Designing a minibinder against Lnu(AN2)

Our target is Lnu(AN2), a bacterial lincosamide nucleotidyltransferase, from a family of enzymes that inactivate lincosamide antibiotics. The site spans several strands and their neighboring loops. We start from a helical minibinder of 77 residues. All the structures here, and every change in binding, come from computation rather than measurement.

Target sequence: MTKKETTNISDLFQVLDLLDNMKIQYWLDGGWGVDALYGKQTRTHRDIDIDFDAQYHDELLTLLQKKGYLIETDCYPNRIELHSEKLGYIDIHPFVLNSDGTSKQADLNGGWYEFQPDFFGTAVLEGRTIPCISLKAQKVFHTGYELRDKDIHDLAILERI

Starting binder: LSEAMQQRMLENQLAILRRNGFDEDAEDLYAEALERFFERVEEEGIELPSDAAVAIAFEKFFLGFLRRELRRRRARR

This is the structural model for those sequences.
Amino acid sequence: MTKKETTNISDLFQVLDLLDNMKIQYWLDGGWGVDALYGKQTRTHRDIDIDFDAQYHDELLTLLQKKGYLIETDCYPNRIELHSEKLGYIDIHPFVLNSDGTSKQADLNGGWYEFQPDFFGTAVLEGRTIPCISLKAQKVFHTGYELRDKDIHDLAILERI
Amino acid sequence: LSEAMQQRMLENQLAILRRNGFDEDAEDLYAEALERFFERVEEEGIELPSDAAVAIAFEKFFLGFLRRELRRRRARR
Repeated sequence: MTKKETTNISDLFQVLDLLDNMKIQYWLDGGWGVDALYGKQTRTHRDIDIDFDAQYHDELLTLLQKKGYLIETDCYPNRIELHSEKLGYIDIHPFVLNSDGTSKQADLNGGWYEFQPDFFGTAVLEGRTIPCISLKAQKVFHTGYELRDKDIHDLAILERI
Repeated sequence: LSEAMQQRMLENQLAILRRNGFDEDAEDLYAEALERFFERVEEEGIELPSDAAVAIAFEKFFLGFLRRELRRRRARR
């Protein structure tokens, strides 16, 4: 029996439907976020990456587990990584949202990453408007060393937007 | 890295290891992760010019290390 190792656009849209029904603030991040900014899928994706309002962490985690997701890696409060046999991998990232539009995310070292409001926006993917991190945010998140082939691919896509 | 920063990193990453069921081995696994991180930095000639760069690089290494340890535990069942 082969473990589901990819997420397709149907999987993505089912996950986004769950989040929309919860009526919580979230943003699509990661590789699917890059393709959303581009407007179509450009490569195979393993993970769906979701940034979300940290005050709803327990509710989101409970909903995902009820839908068949099992925790694979628990790095709370930085992130939790889950897998579903039906929907594949999801990585959820709690963000503490401030009233002025800034936000912060716990890192793995006991500190915080801080973000400006222009790191968040929307995109249209296959006719669906999706809250997602901005082009500026994606470019910032792709800086640094140890870029993988998919990171290099995504950077090339970001440059064409 | 300041002593305070090193202590926060240690405490946070031990808590993560314990959260993932490595309660009894957390300190040994953390020490192993540090040792393997610096071995890789030396072997690959990775330049880490500031304490912040070290912390960010180790954070990414630690996440990969944790994922590998969890896969090993699952494979032994």

The binder's first and third helices meet the target's Asp107–Gly110 loop and its Glu72–Tyr76 stretch. Edits are always to the binder, and each mutant is made from the running best and compared with it.

We begin with N12L, Q13Y and R72K. The binder's Asn12 and Gln13 both hydrogen-bond to the backbone of target Leu108, while its Arg72 has no steady contact. The result is a large predicted loss. Leu12 and Tyr13 rest against the loop without those bonds, which may leave its backbone short of partners.

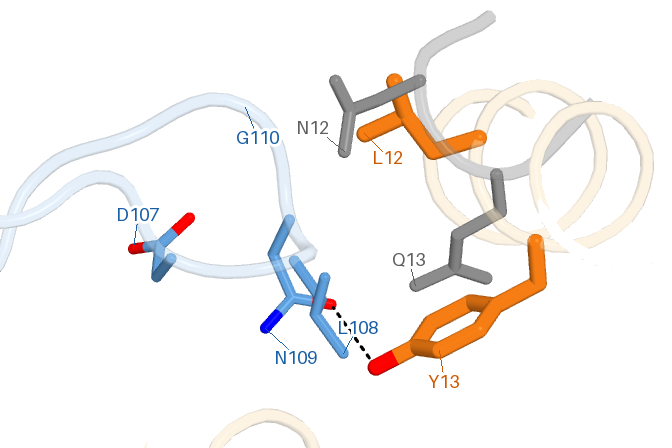
N12L and Q13Y beside target Leu108 and Asn109, with old side chains gray, new ones orange and target residues blue. Each close-up shows one of several predicted models, with close polar atoms joined by dashes; the text goes by what most predictions agree on, which may be fewer bonds.

Next come L10R and E43R, at positions with no steady target contact. The pair is computed to be favorable and becomes the running best. Neither arginine engages the target, so contacts don't explain this, though added positive charge might suit a fairly acidic target.

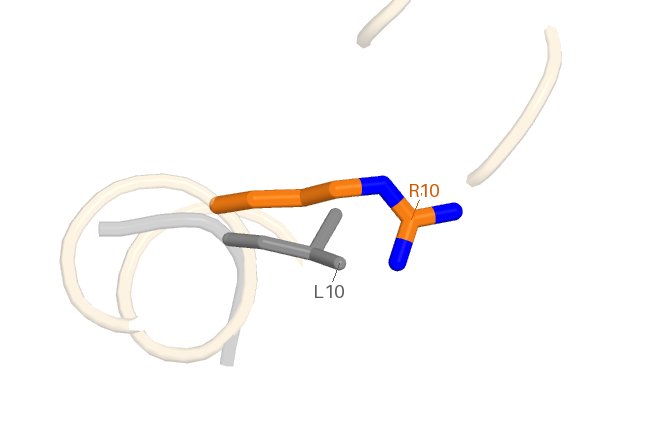
L10R, with no target residue near enough to draw.

Now take N12I and F62Y. Besides its hydrogen bond, Asn12 lies against target Asn109 and Gly110; Phe62 has no lasting partner. We get a predicted loss. Tyr62 reaches target Leu108, but Ile12 touches only Asn109, and the binder's Ala55 loses its backbone bond to that residue. The new packing apparently cannot repay the missing bonds.

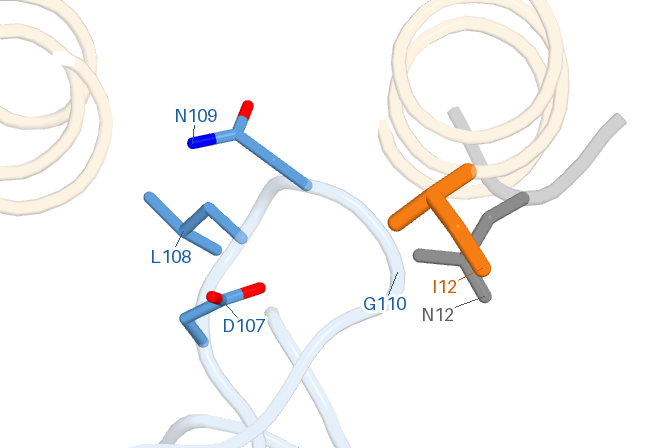
N12I against the target's Asp107–Gly110 loop.

The following mutant carries M9I, Q13S and E59Q. Met9 touches target Asn109, Gln13 bonds to Leu108 and Asn109, and Glu59, on the third helix, bonds to and packs against Leu108 and Tyr113. This is computed to be strongly unfavorable. Ile9 keeps its contact and Gln59 its hydrogen bonds, but Gln59 stops packing on Tyr113 and Ser13 seems too short to reach the target. Either could contribute.

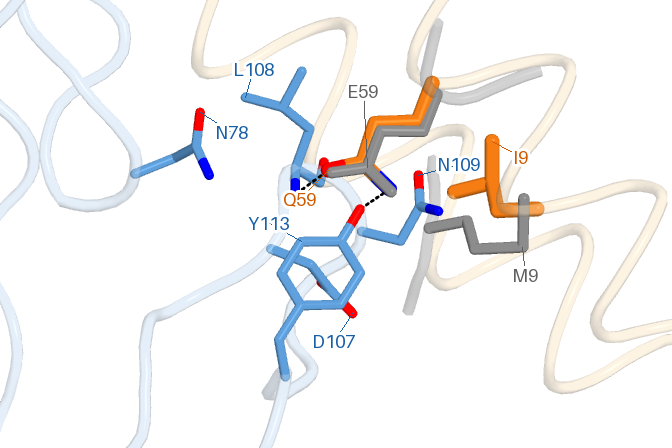
E59Q and M9I near target Leu108, Asn109 and Tyr113.

With N12Y and L63I, we change the loop-bonding asparagine and a leucine resting on target Arg79. Predicted binding is essentially unchanged. Tyr12 covers Asn109 and Gly110, and Ile63 adds Leu108, but several hydrogen bonds to the loop disappear. The effects may cancel.

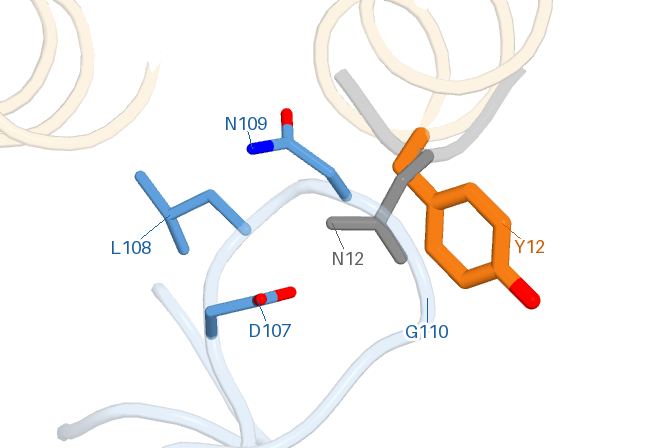
N12Y beside target Asn109 and Gly110.

Then we have N12L, Q13Y and L63I, replacing both amides that bond to target Leu108 and the leucine on Arg79. There is a predicted gain, and this is the new running best. Leu12 touches Asn109, Tyr13 packs along the loop and bonds to Asn109, and Ile63 nestles among Cys75, Arg79 and Leu108. The same edits at 12 and 13 fared badly earlier, so context matters. Ile63 may help seat them, though the two mutants also differ elsewhere.

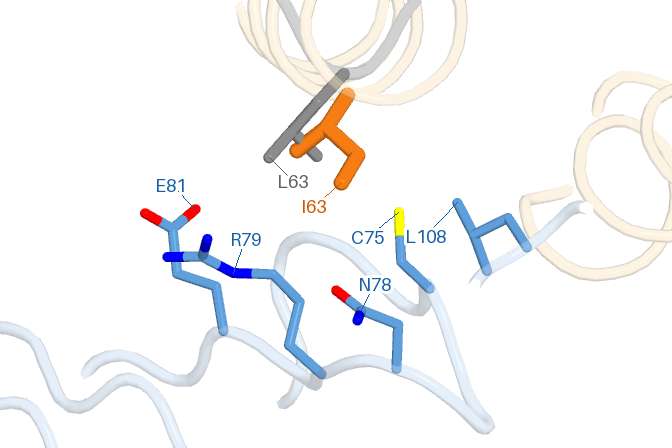
L63I among target Cys75, Arg79 and Leu108.

Consider R8K with I63L. Arg8 now bonds to the backbone of target Gly110, and Ile63 has the contacts we just saw. A large predicted loss follows. Leu63 keeps the same neighbors, but Lys8 merely touches Asn109, and binder Tyr13 and Ala55 lose their bonds to it. Isoleucine's branching may help position the loop contacts, although the lysine could also be responsible.

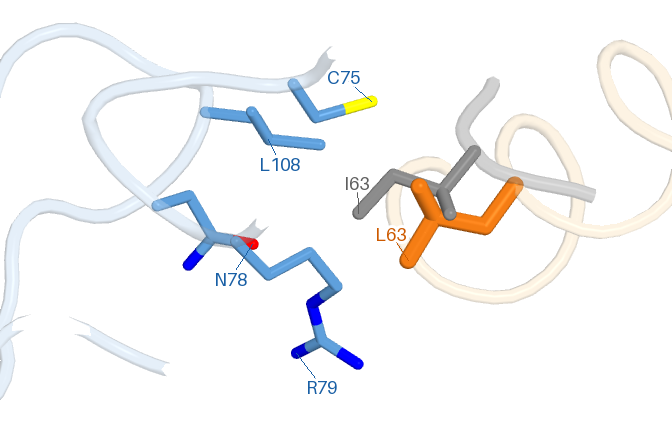
I63L near target Cys75, Arg79 and Leu108.

R8K appears again, with E59K and R71S. Arg8 bonds to target Gly110, Glu59 bonds to Leu108 and Tyr113 beside the like-charged Asp107, and Arg71 sits near the target's Arg46. The combination is computed to be highly unfavorable, and no reliable complex emerges. Lysine might have paired with Asp107, but it cannot accept hydrogen bonds as glutamate does.

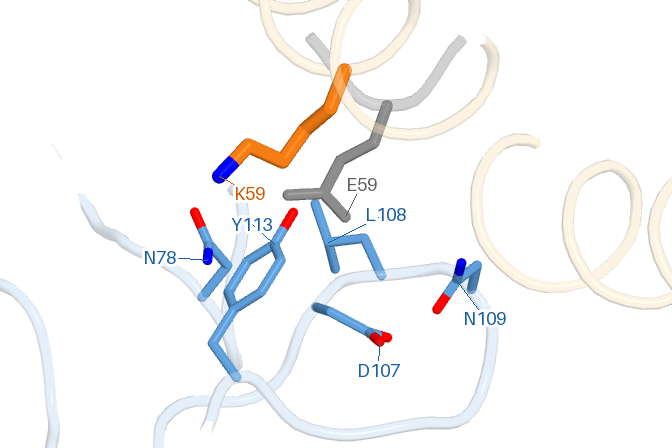
E59K near target Asp107, Leu108 and Tyr113.

R19F and N20K take us along the first helix. Arg19 forms a salt bridge with target Asp74 and bonds to the Tyr76 backbone, while Asn20 bonds to the Asp74 backbone. Here the predicted loss is large, and the binder's placement is uncertain. Phenylalanine can make neither of arginine's polar interactions, and lysine may be too long to replace asparagine.

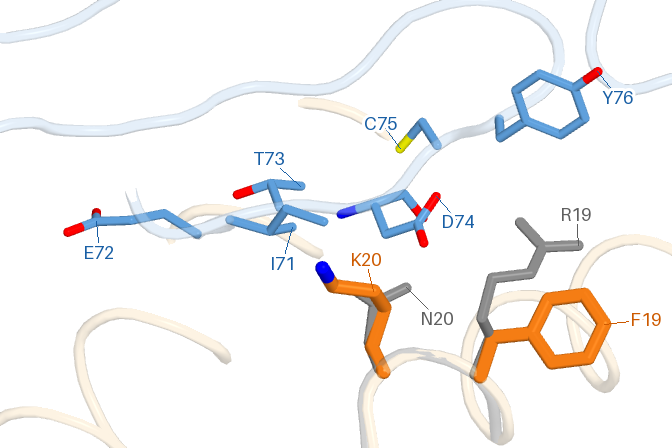
R19F and N20K, laid onto the earlier design's pose, near target Asp74 and Tyr76.

Another mutant combines Y13F, N20K and R74H. Tyr13 bonds to target Asn109, Asn20 to the Asp74 backbone, and the binder's Arg74 pairs with target Glu72. It is computed to be very unfavorable, with no trustworthy pose. Each edit threatens a polar contact, so we cannot single one out.

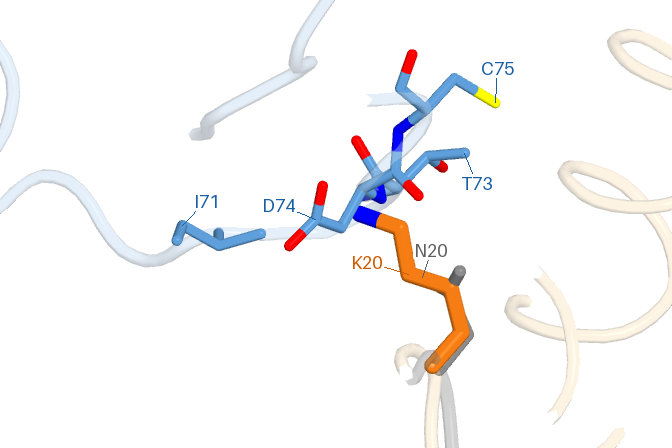
N20K, laid onto the earlier design's pose, beside target Thr73 and Asp74.

What about L12F, E59M and R71F? Leu12 touches target Asn109, Glu59 bonds to Leu108 and Tyr113, and Arg71 neighbors Arg46. We see a steep predicted loss and no dependable docking. Methionine has roughly glutamate's reach but lacks its oxygens, which may matter here.

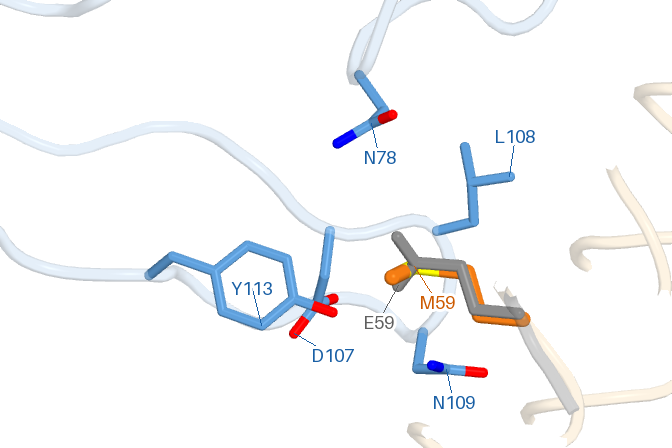
E59M, laid onto the earlier design's pose, near target Leu108 and Tyr113.

E59L and R74N replace that same hydrogen-bonding glutamate and the arginine paired with target Glu72. The predicted loss is severe, and the model finds no convincing arrangement. Relieving repulsion from target Asp107 apparently cannot offset giving up both sets of polar contacts.

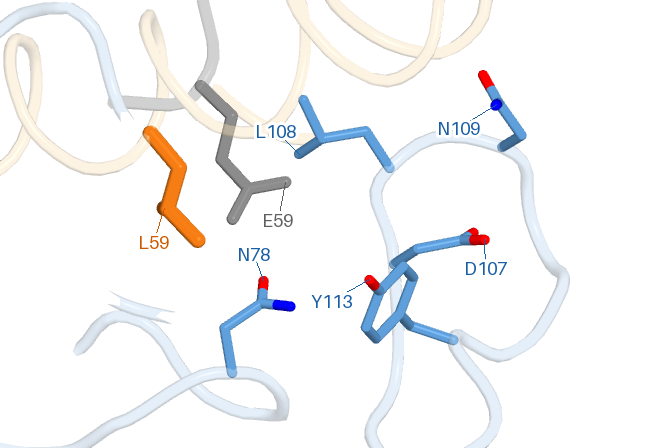
E59L near target Asp107, Leu108 and Tyr113.

In L12N with E59R, the edits fall on the leucine against target Asn109 and the glutamate against Leu108 and Tyr113. This is computed to be sharply unfavorable, again without a credible complex. Since Asn12 was accommodated in earlier designs, the bulky, positive Arg59 is the likelier cause.

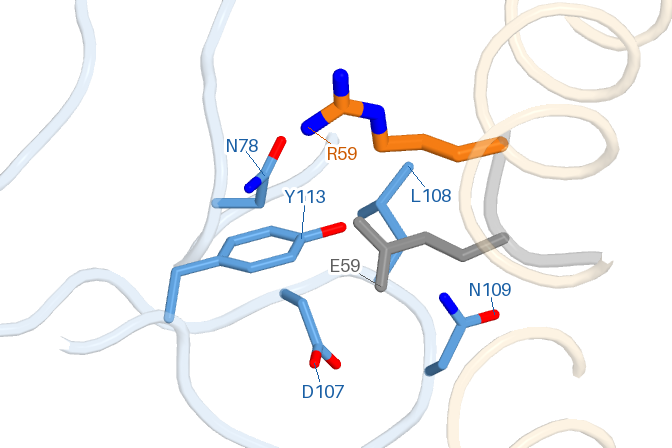
E59R near target Asp107, Leu108 and Tyr113.

We turn to L12F and E44A. Leu12 rests on target Asn109, and Glu44 only grazes Tyr145. The prediction hardly moves. Ala44 has no steady contact, and Phe12 adds Gly110, perhaps offsetting the bonds to Asn109 that binder Tyr13 and Ala55 lose. Phe12 is tolerated here, which points toward Met59 or Phe71 in the earlier loss.

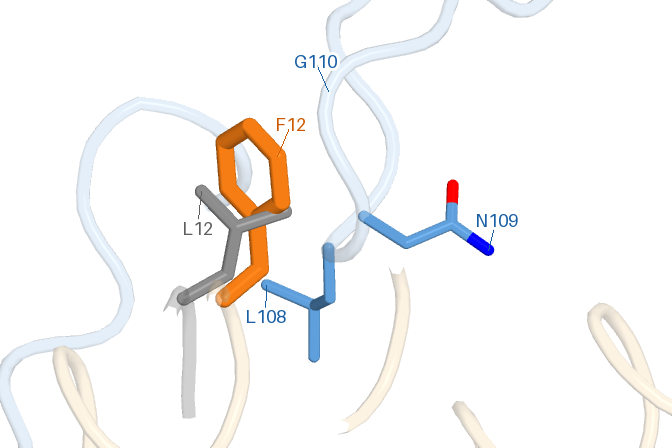
L12F beside target Asn109 and Gly110.

Next are L14V and L70V. Leu14 has no steady target contact, and Leu70 lies on target Thr73. They bring a predicted gain, and both go into the running best. Val14 still has no partner, Val70 touches Glu72 instead, and binder Arg67 now packs against Glu81. The smaller side chain may let the third helix settle against the strands, though an indirect effect of Val14 is possible.

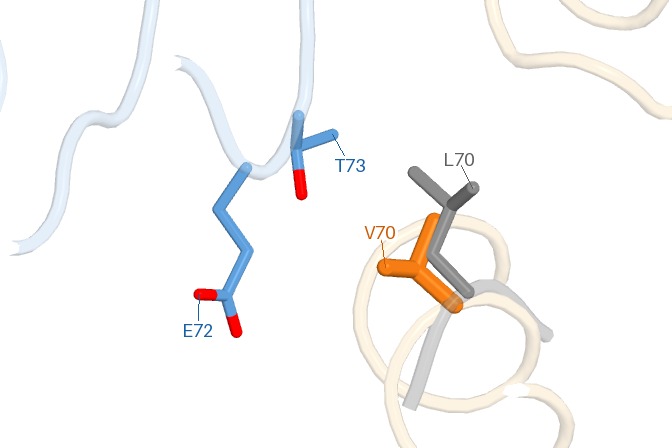
L70V beside target Glu72 and Thr73.

L48W and L66Y change a loop leucine that brushes target Tyr145 and a third-helix leucine on Thr73. This pair is computed to be markedly unfavorable. Trp48 finds no steady contact, and although Tyr66 stays on Thr73, binder Ile63 loses Cys75 and Arg79. The added bulk may lift the helix away.

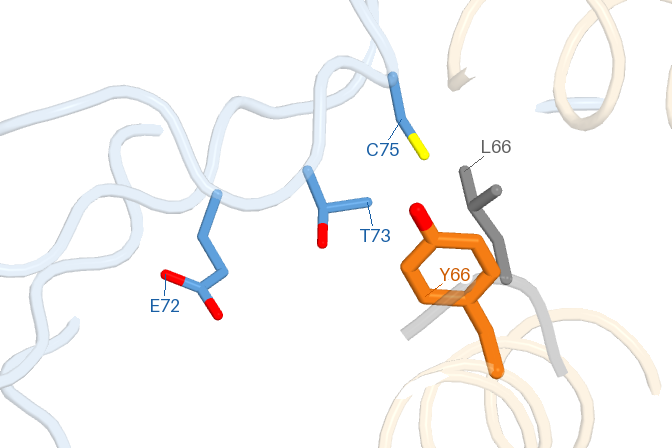
L66Y near target Glu72, Thr73 and Cys75.

Now R40N and R71A: Arg40 only skims target Glu146, and Arg71 lies near the like-charged Arg46. There is no clear predicted change, so the running best stays. Asn40 bonds to Glu146 and Ala71 removes the repulsion, suggesting that these peripheral contacts count for little.

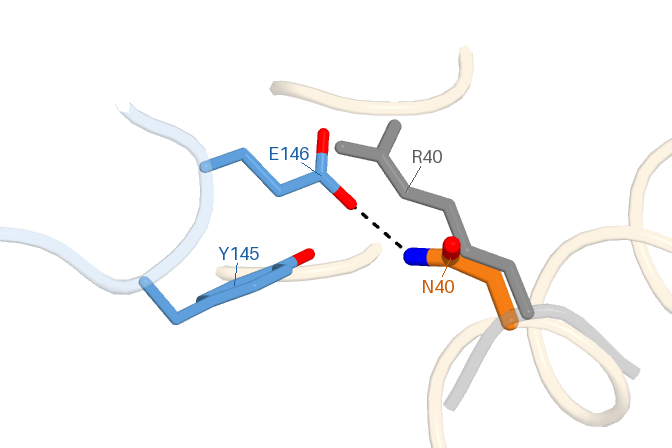
R40N near target Tyr145 and Glu146.

The overall best therefore carries L10R, N12L, Q13Y, L14V, E43R, L63I and L70V. It shows a large predicted gain over the start, with a confidently modelled interface.

Final binder: LSEAMQQRMRELYVAILRRNGFDEDAEDLYAEALERFFERVEREGIELPSDAAVAIAFEKFFIGFLRREVRRRRARR

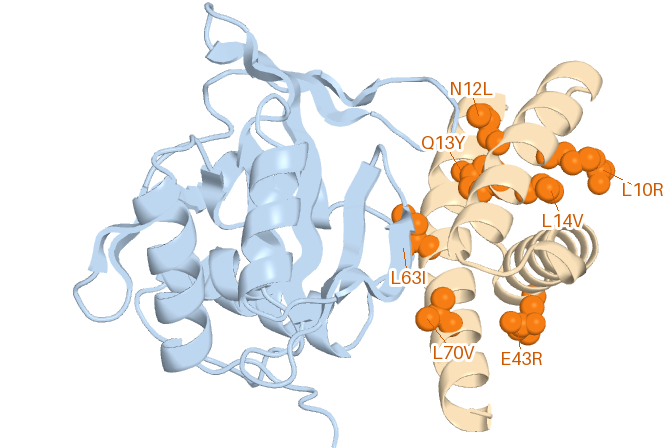
The final complex, with the target pale blue, the binder pale orange and side chains that differ from the start as orange spheres.

So what does this target want? At its Leu108–Asn109 loop, the predictions favor leucine at binder position 12, though phenylalanine is tolerated, and tyrosine at 13, in combination with isoleucine at 63. They favor keeping Arg8, and Glu59 for its bonds and packing at target Leu108 and Tyr113, despite nearby Asp107. Every mutant replacing that glutamate brought a large predicted loss, though always alongside other edits.

Along the strands, they favor the binder's polar Arg19 and Asn20 at target Asp74, its Arg67 at Glu81 and Asp91, and its Arg74 at Glu72, with modest aliphatic side chains at 66 and 70. They argue against extra bulk at 48 and 66 together, and against giving up established hydrogen bonds and salt bridges just to remove a like charge.